Interviewer: The target is cofilin 2: ASGVTVNDEVIKVFNDMKVRKSSTPEEIKKRKKAVLFCLSDDKKQIIVEESKQILVGDIGDTVEDPYTAFVKLLPLNDCRYALYDATYETKESKKEDLVFIFWAPESAPLKSKMIYASSKDAIKKKFTGIKHEWQVNGLDDIKDRSTLGEKLGGNVVVSLEGKPL

The starting antibody Fv, with heavy (HC) and light (LC) chains each numbered sequentially, is: VH: EVQLVESGAEVKKPGSSVKVSCKASGYTFTNYHYHWVRQAPGQGLEWMGGINAGSGSAYYAQKFQGRVTITADESTSTAYMELSSLRSEDTAVYYCARSEHELPHLFDVWGQGTTVTVSS VL: QSALTQPASVSGSLGQSVTISCTGTSSNIGGGGEVSWYQQHPGKAPNLMIYEEYRASGVSNRFSGSKSGNTASLTISGLQAEDEADYYCSSEAGKYVVVFGGGTKLTVL

Predicted complex (target, then binder):
């Protein structure tokens, strides 16, 4: 292993996003829609990146389109991991699935890309039951929400975040 | 697409020189260093030297100092290696490779190799 | 000859693990020189696999690197036929100085 550890708060955030507990309307507003994880300054841990999140309560208030807002959080010159709670529709039903994203843009330093690539399995092992993983290498790939639609369910997905595909 | 494409195979006589090119595409040429690594038939990899394409500053393995010249041309996004006073033991495949400025010793993208044969 | 010493060959059976050593001196690995590993299939250019303990993007987690004192090691677990190749270690040996090991041929039995 790379020796990089996963901070407990990362695991807590994942579990809170995955588990659908009975909740009050106020608790629902505080659920994370999207969150970023990064390396700590000493590069020894993966941590929750402060102020890099979207809450369910932000949607329809400060955030009009959560997917577009999520893409804007991604730095152009460094790697990140992310969790995005995608809301999508098929002709039959409305669904929600958690997507693990490895953001590795071409302009990120090689050392960063290698550290994140090597640490990916360690973080994935802590994300028990995650069904969708997506490695993204540039804005052109992630701006096209139809690509995420395909990963979620192929041709049966007709909308993502209320936008037709 | 990030890639390095080298010039074609060369057959040379002893005592002559060879100049191999390495054209970069898909990224900003001057943000990288370019290295030359050769491999004689059935032998291992041997680093010859490199150049910081941004500054134009070249550096060489001691074994090749005085015989090899490494240059970079920003206008064509091409690095060059010229090896003079060729001998039969210079018969090898010559690879170019790039590295980032902060990790100049780490070669993340390689050319396909150029075969240089030195025979009388 | 080579500034870094590797065994000329190693072999292992499908599914087993092998370790390839790379021993340097105080002027490179022993002096804190960073180590990288390259894989080369016949007729192909080398391909970056490992930088210190980190894997290049797309490299299987069956590959791992470690370093202690003058010696770096590449370990390949769960050997597969496609792992059959030549492997080279490389080390920083001072600013703007790079050295390679002599290479190790891995045979998968």
């Amino acid at each position: 292993a790379s020796g990089v550890t996963v901070n407990d708060e990362v695991i807590k955030v994942f579990n809170d996003m995955k588990v659908r507990k009975s909740s009050t309307p106020e608790e629902i507003k505080k659920r994370k829609k999207a969150v970023l994880f990064c390396l700590s300054d000493d590069k020894k841990q993966i941590i929750v990146e402060e102020s890099k999140q979207i809450l369910v309560g932000d949607i329809g208030d400060t955030v009009e389109d959560p997917y577009t807002a999520f893409v804007k959080l991604l730095p152009l010159n460094d790697c990140r991991y992310a969790l995005y709670d995608a809301t999508y529709e098929t002709k039959e039903s409305k669904k929600e699935d958690l997507v693990f994203i490895f953001w590795a843009p071409e302009s990120a330093p090689l050392k960063s890309k290698m550290i994140y690539a090597s640490s990916k399995d360690a973080i994935k092992k802590k994300f028990t039951g995650i069904k969708h993983e997506w490695q993204v290498n540039g804005l052109d790939d992630i701006k096209d929400r139809s690509t995420l639609g395909e990963k979620l369910g192929g041709n049966v997905v007709v909308s993502l975040e209320g936008k037709p595909l | 697409e990030v890639q390095l494409v080298e010039s074609g195979a060369e057959v040379k006589k002893p005592g002559s020189s060879v100049k191999v090119s390495c054209k970069a595409s898909g990224y900003t040429f001057t943000n990288y260093h370019y290295h030359w690594v050769r491999q004689a038939p059935g032998q291992g990899l041997e680093w010859m030297g490199g150049i910081n394409a941004g500054s134009g500053s070249a550096y060489y393995a001691q074994k090749f100092q005085g015989r090899v010249t490494i240059t970079a041309d920003e206008s064509t996004s091409t690095a060059y290696m010229e090896l003079s006073s060729l001998r039969s033991e210079d018969t090898a495949v010559y690879y170019c490779a790039r590295s980032e400025h902060e990790l100049p010793h780490l070669f993340d993208v390689w050319g396909q190799g150029t075969t240089v044969t030195v025979s009388s | 000859q080579s500034a870094l010493t590797q065994p000329a060959s190693v072999s292992g059976s499908l599914g087993q693990s092998v370790t390839i050593s790379c021993t340097g001196t105080s002027s490179n690995i022993g002096g804190g020189g960073e180590v990288s590993w390259y894989q080369q299939h016949p007729g192909k250019a080398p391909n970056l696999m490992i930088y210190e303990e980190y894997r290049a993007s797309g490299v299987s987690n069956r590959f791992s690197g470690s370093k202690s004192g003058n010696t770096a090691s590449l370990t390949i677990s769960g050997l597969q036929a496609e792992d059959e190749a030549d492997y080279y270690c490389s080390s920083e040996a001072g600013k703007y100085v790079v050295v390679f090991g002599g290479g190790t041929k891995l045979t998968v039995l």

Designer: All structures and outcomes here are model predictions, untested by experiment.

Interviewer: Would you keep the LC S57I mutant or drop it?

Designer: Keep it; predicted binding improves greatly. In CDR-L2, LC Ser57 only grazes the target's Ala117 and Gln135. Isoleucine settles against the target's Phe102, on a strand, and Lys113 and Ala117, on a helix. The larger, nonpolar side chain probably covers a hydrophobic patch that serine leaves exposed.

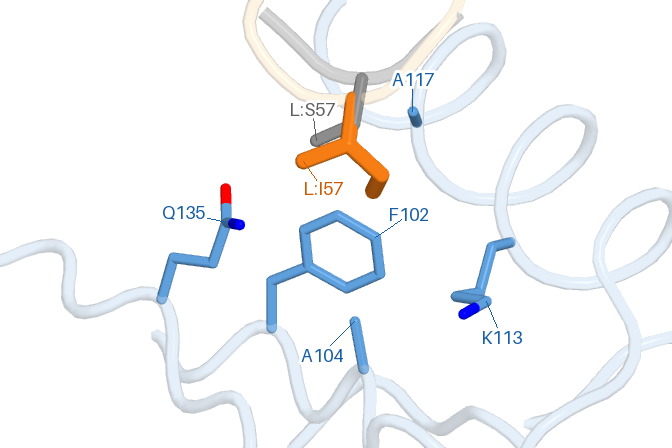
LC S57I, with the old side chain gray and the new one orange, beside the target's Phe102, Lys113, Ala117 and Gln135 in blue. Dashes in these pictures mark polar contacts in a single prediction; the text goes by what most predictions agree on, which may be fewer bonds.

Interviewer: Is HC D108Y with LC E53F a downgrade from the best design so far?

Designer: Yes, a predicted downgrade, so neither stays. In CDR-H3, HC Tyr108 rests on the target's Leu110, as the aspartate does. In CDR-L2, LC Glu53 lies against the target's Ser2, whereas phenylalanine only skims Ala1 and Ser2. Neither ring finds a substantial new contact, but I can't tell which mutation does the damage.

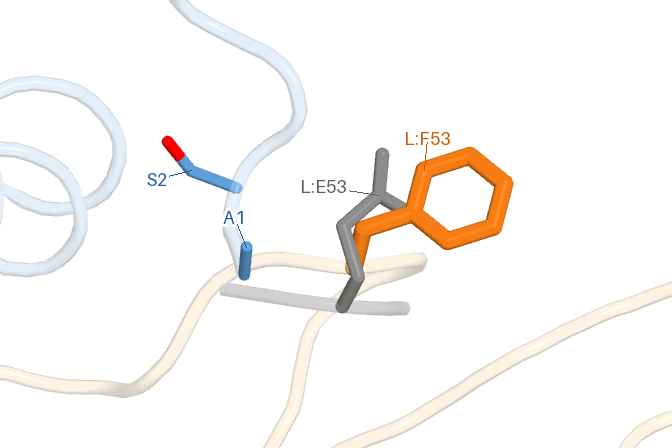
LC E53F beside the target's Ala1 and Ser2.

Interviewer: Does LC Y51V make this a weaker binder?

Designer: No, computed binding is essentially unchanged, and tyrosine stays. This framework residue touches the target's Lys111 and Met114, while valine reaches only Met114. Meanwhile, LC Glu34 gains a salt bridge to the target's Lys111, and LC Leu48 shifts from the target's Met114 to Leu110. These adjustments may compensate for the missing ring.

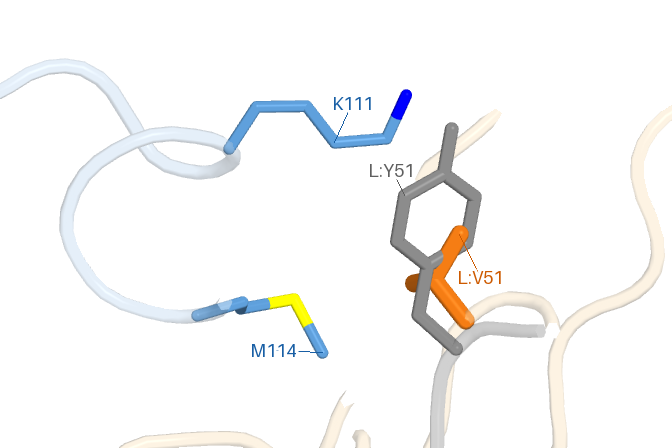
LC Y51V beside the target's Lys111 and Met114.

Interviewer: Does binding get worse or better with HC R98K plus HC L103V?

Designer: Much worse, the predictions say, so both are dropped. In CDR-H3, HC Arg98 brushes the target's Glu106, and HC Leu103 leans on its Lys111. Neither replacement holds a steady contact. Both keep their chemical character but are shorter, so lost reach is a plausible cause, though their effects can't be separated.

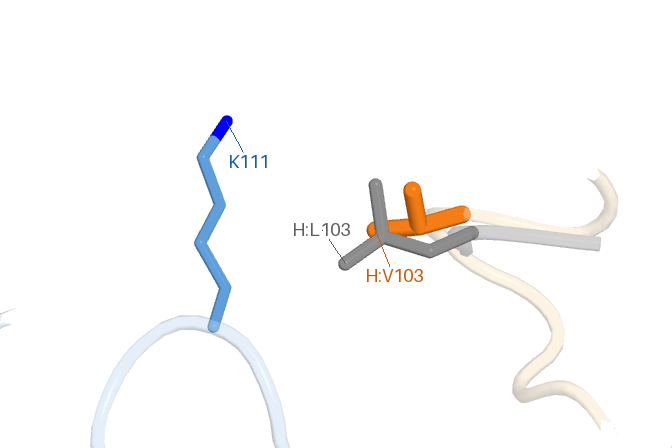
HC L103V beside the target's Lys111.

Interviewer: Would you keep or drop HC N31S with HC E100D?

Designer: Keep the pair; modelled binding improves, making this the best design so far. HC position 31, in CDR-H1, has no lasting target contact with either residue. In CDR-H3, HC Glu100 touches the target's Pro109 and Leu110 and hydrogen-bonds to the Leu110 backbone. Aspartate keeps only the hydrogen bond. A shorter side chain may give up less freedom in making that bond, but neither mutation can be credited alone.

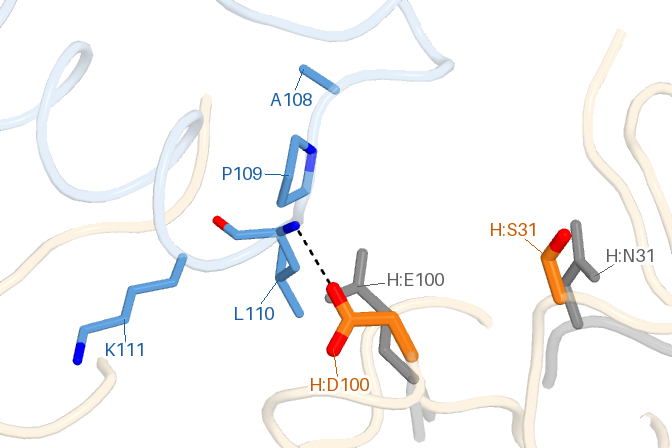
HC E100D and HC N31S, with the target's Pro109, Leu110 and Lys111.

Interviewer: Should HC L103I count as a downgrade?

Designer: No, it's predicted to be a lateral move, and leucine stays. Both residues lie against the target's Lys111, probably using the hydrocarbon stretch of the lysine. With size and hydrophobicity preserved, the position of the branch seems to matter little.

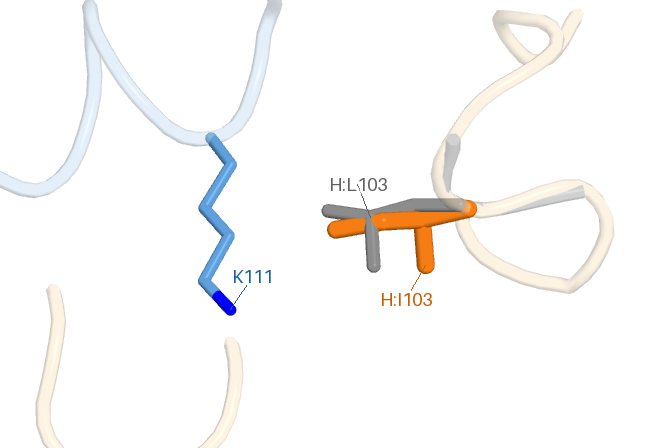
HC L103I beside the target's Lys111.

Interviewer: Does LC Y54N weaken binding?

Designer: Yes, binding is expected to be weaker, so it's dropped. In CDR-L2, LC Tyr54 spans the target's Ser2 and the helical residues Met114, Ile115 and Ser118. Asparagine still meets the helix but loses Ser2. A small polar amide probably also covers methionine and isoleucine less well than a broad ring does.

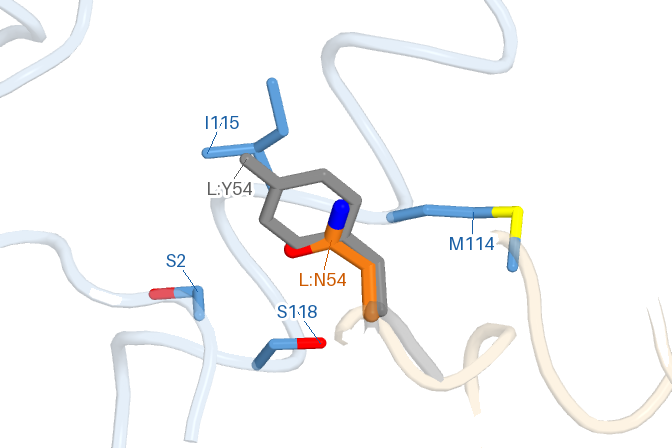
LC Y54N beside the target's Ser2, Met114, Ile115 and Ser118.

Interviewer: Is binding worse or better with HC D108H and LC Y54G together?

Designer: Far worse in the prediction, and neither is retained. Beforehand, HC Asp108 sits against the target's Leu110, and LC Tyr54 covers the helix around the target's Met114. The mutant can't be placed reliably on the target, so its contacts are unknown. Glycine removes the ring and may loosen the loop, but the histidine could contribute too.

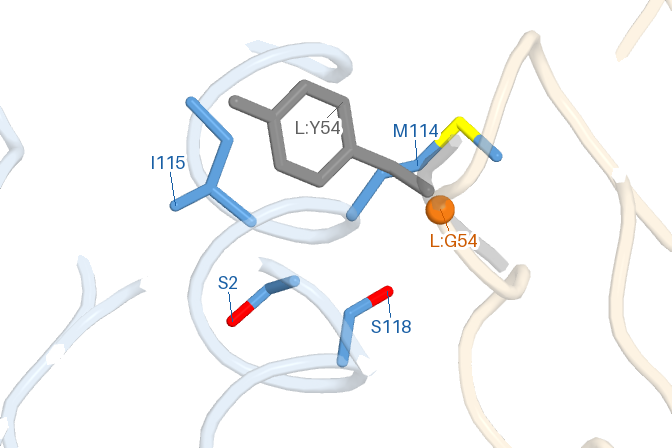
LC Y54G with the target's Ser2, Met114, Ile115 and Ser118.

Interviewer: And LC Y51L with LC Y54F: keep or drop?

Designer: Either way; predicted binding hardly shifts, so both tyrosines remain. LC Leu51 still touches the target's Lys111 and Met114, and LC Phe54 preserves the contacts with its Ser2, Met114, Ile115 and Ser118. The salt bridge from LC Glu34 to the target's Lys111 appears here too. Nonpolar surface seems to matter more than either hydroxyl.

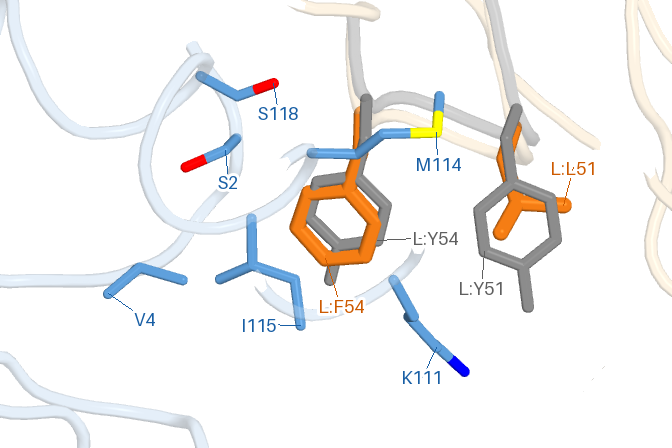
LC Y51L and LC Y54F beside the target's Ser2, Lys111, Met114, Ile115 and Ser118.

Interviewer: Would you call HC R98E a downgrade from the best design so far?

Designer: Yes, a computed downgrade, so arginine stays. HC Arg98 sits near the target's Lys113, another positive charge, so reversal might look helpful. Yet glutamate finds no stable partner on the target, and the framework residue HC Val2 loses contact with the target's Glu106. That acidic loop residue may favor a positive neighbor.

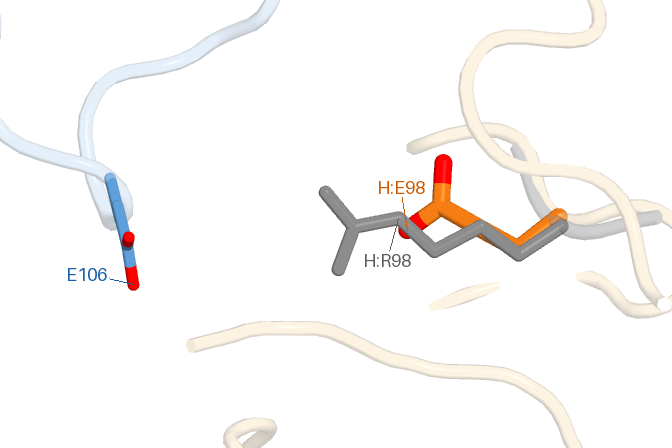
HC R98E beside the target's Glu106.

Interviewer: Does LC E53Q make the binder weaker?

Designer: No, modelled binding is about the same, and glutamate is retained. Glutamine keeps the contact with the target's Ser2 and adds a hydrogen bond to its backbone. A bond to a chain end, which is often mobile and well hydrated, may be worth little.

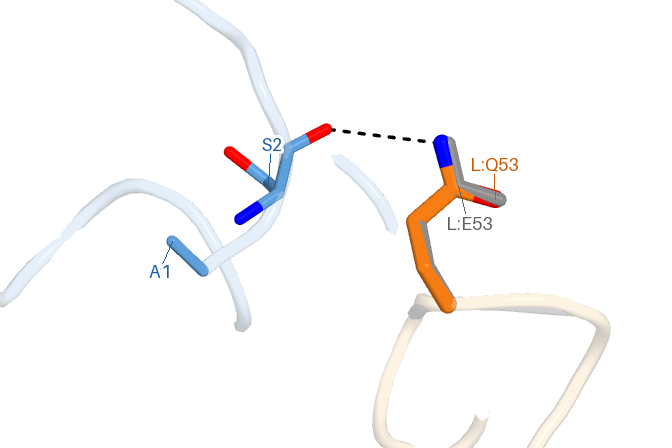
LC E53Q beside the target's Ala1 and Ser2.

Interviewer: Can you tell me whether binding gets worse or better with HC L106V?

Designer: Better, according to the prediction, and the mutation is carried forward. At this CDR-H3 position, leucine and valine both make nonpolar contact with the target's Leu110. Elsewhere, LC Ile57 loses its contact with the target's Ala117. The smaller residue may fit more comfortably, but the contacts don't explain the gain.

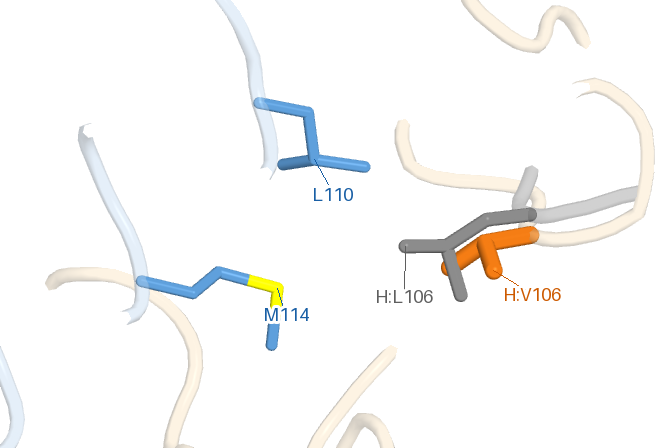
HC L106V beside the target's Leu110 and Met114.

Interviewer: Would you keep or drop LC Y54F on its own?

Designer: Either way; expected binding barely moves, and tyrosine stays. Phenylalanine meets the same target residues, Ser2, Met114, Ile115 and Ser118, which suggests that the ring does the work. A salt bridge that HC Arg98 makes to the target's Glu106 in the best design so far disappears without an evident net cost.

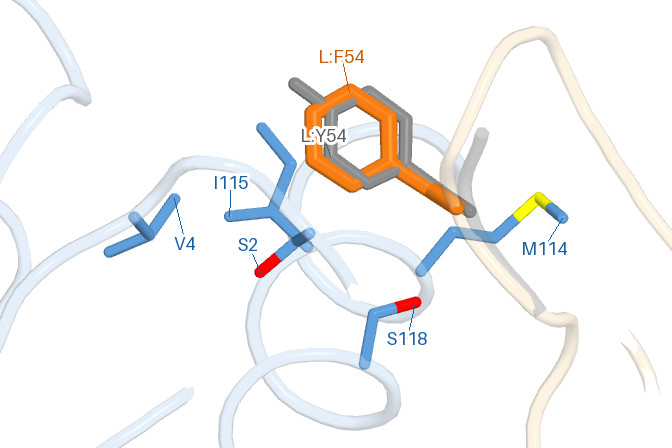
LC Y54F beside the target's Ser2, Met114, Ile115 and Ser118.

Interviewer: Is LC E53M a downgrade?

Designer: No, a sideways step in predicted binding, so it isn't adopted. Methionine lies against the target's Ser2 just as glutamate does. Since glutamine also serves, this position appears to accept long, flexible side chains without needing a charge.

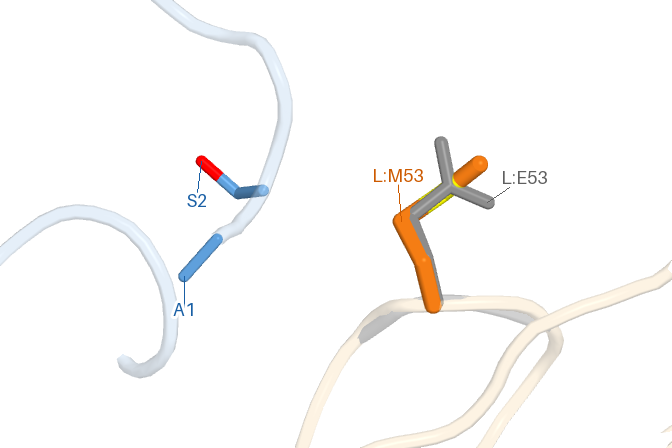
LC E53M beside the target's Ala1 and Ser2.

Interviewer: Which design is best overall?

Designer: The one carrying LC S57I, HC N31S, HC E100D and HC L106V. It is predicted to bind far better than the start, with a confidently modelled interface. Its sequence is: VH: EVQLVESGAEVKKPGSSVKVSCKASGYTFTSYHYHWVRQAPGQGLEWMGGINAGSGSAYYAQKFQGRVTITADESTSTAYMELSSLRSEDTAVYYCARSDHELPHVFDVWGQGTTVTVSS VL: QSALTQPASVSGSLGQSVTISCTGTSSNIGGGGEVSWYQQHPGKAPNLMIYEEYRAIGVSNRFSGSKSGNTASLTISGLQAEDEADYYCSSEAGKYVVVFGGGTKLTVL

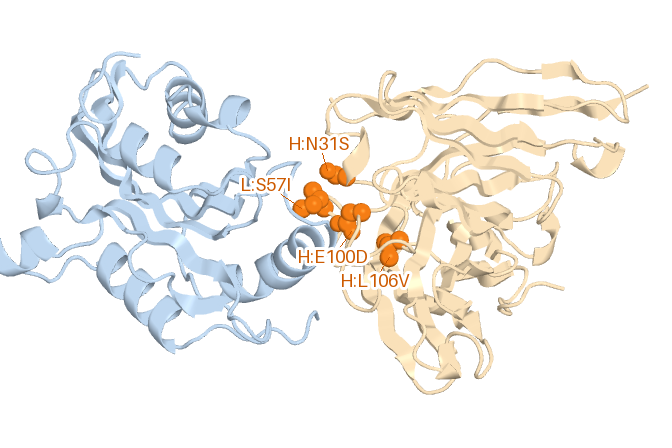
The whole final complex, with the target pale blue, the binder pale orange and the side chains that differ from the start as orange spheres.

Interviewer: What does this target want from a binder?

Designer: The predictions favor nonpolar coverage of its helical surface from Leu110 to Ser118. The clearest gain comes from isoleucine at LC 57, reaching the target's Phe102 and Lys113. They also favor an aromatic ring at LC 54 over the target's Met114 and Ile115, a compact valine at HC 106 against its Leu110, and leucine or isoleucine at HC 103 along its Lys111.

Polar contacts surround that patch. HC Asp100, favored together with HC Ser31, hydrogen-bonds to the target's Leu110 backbone, and HC Arg98 pairs with its Glu106. LC Arg55 and LC Asn61 engage the target's Asp121, though no mutant tests their importance. LC 51 tolerates smaller hydrophobic residues, and LC 53 accepts several flexible ones.

The predictions argue against losing the ring at LC 54 or placing an acid at HC 98. On the evidence of paired mutations only, they also discourage shortening HC 98 and HC 103 together, or adding rings at both HC 108 and LC 53.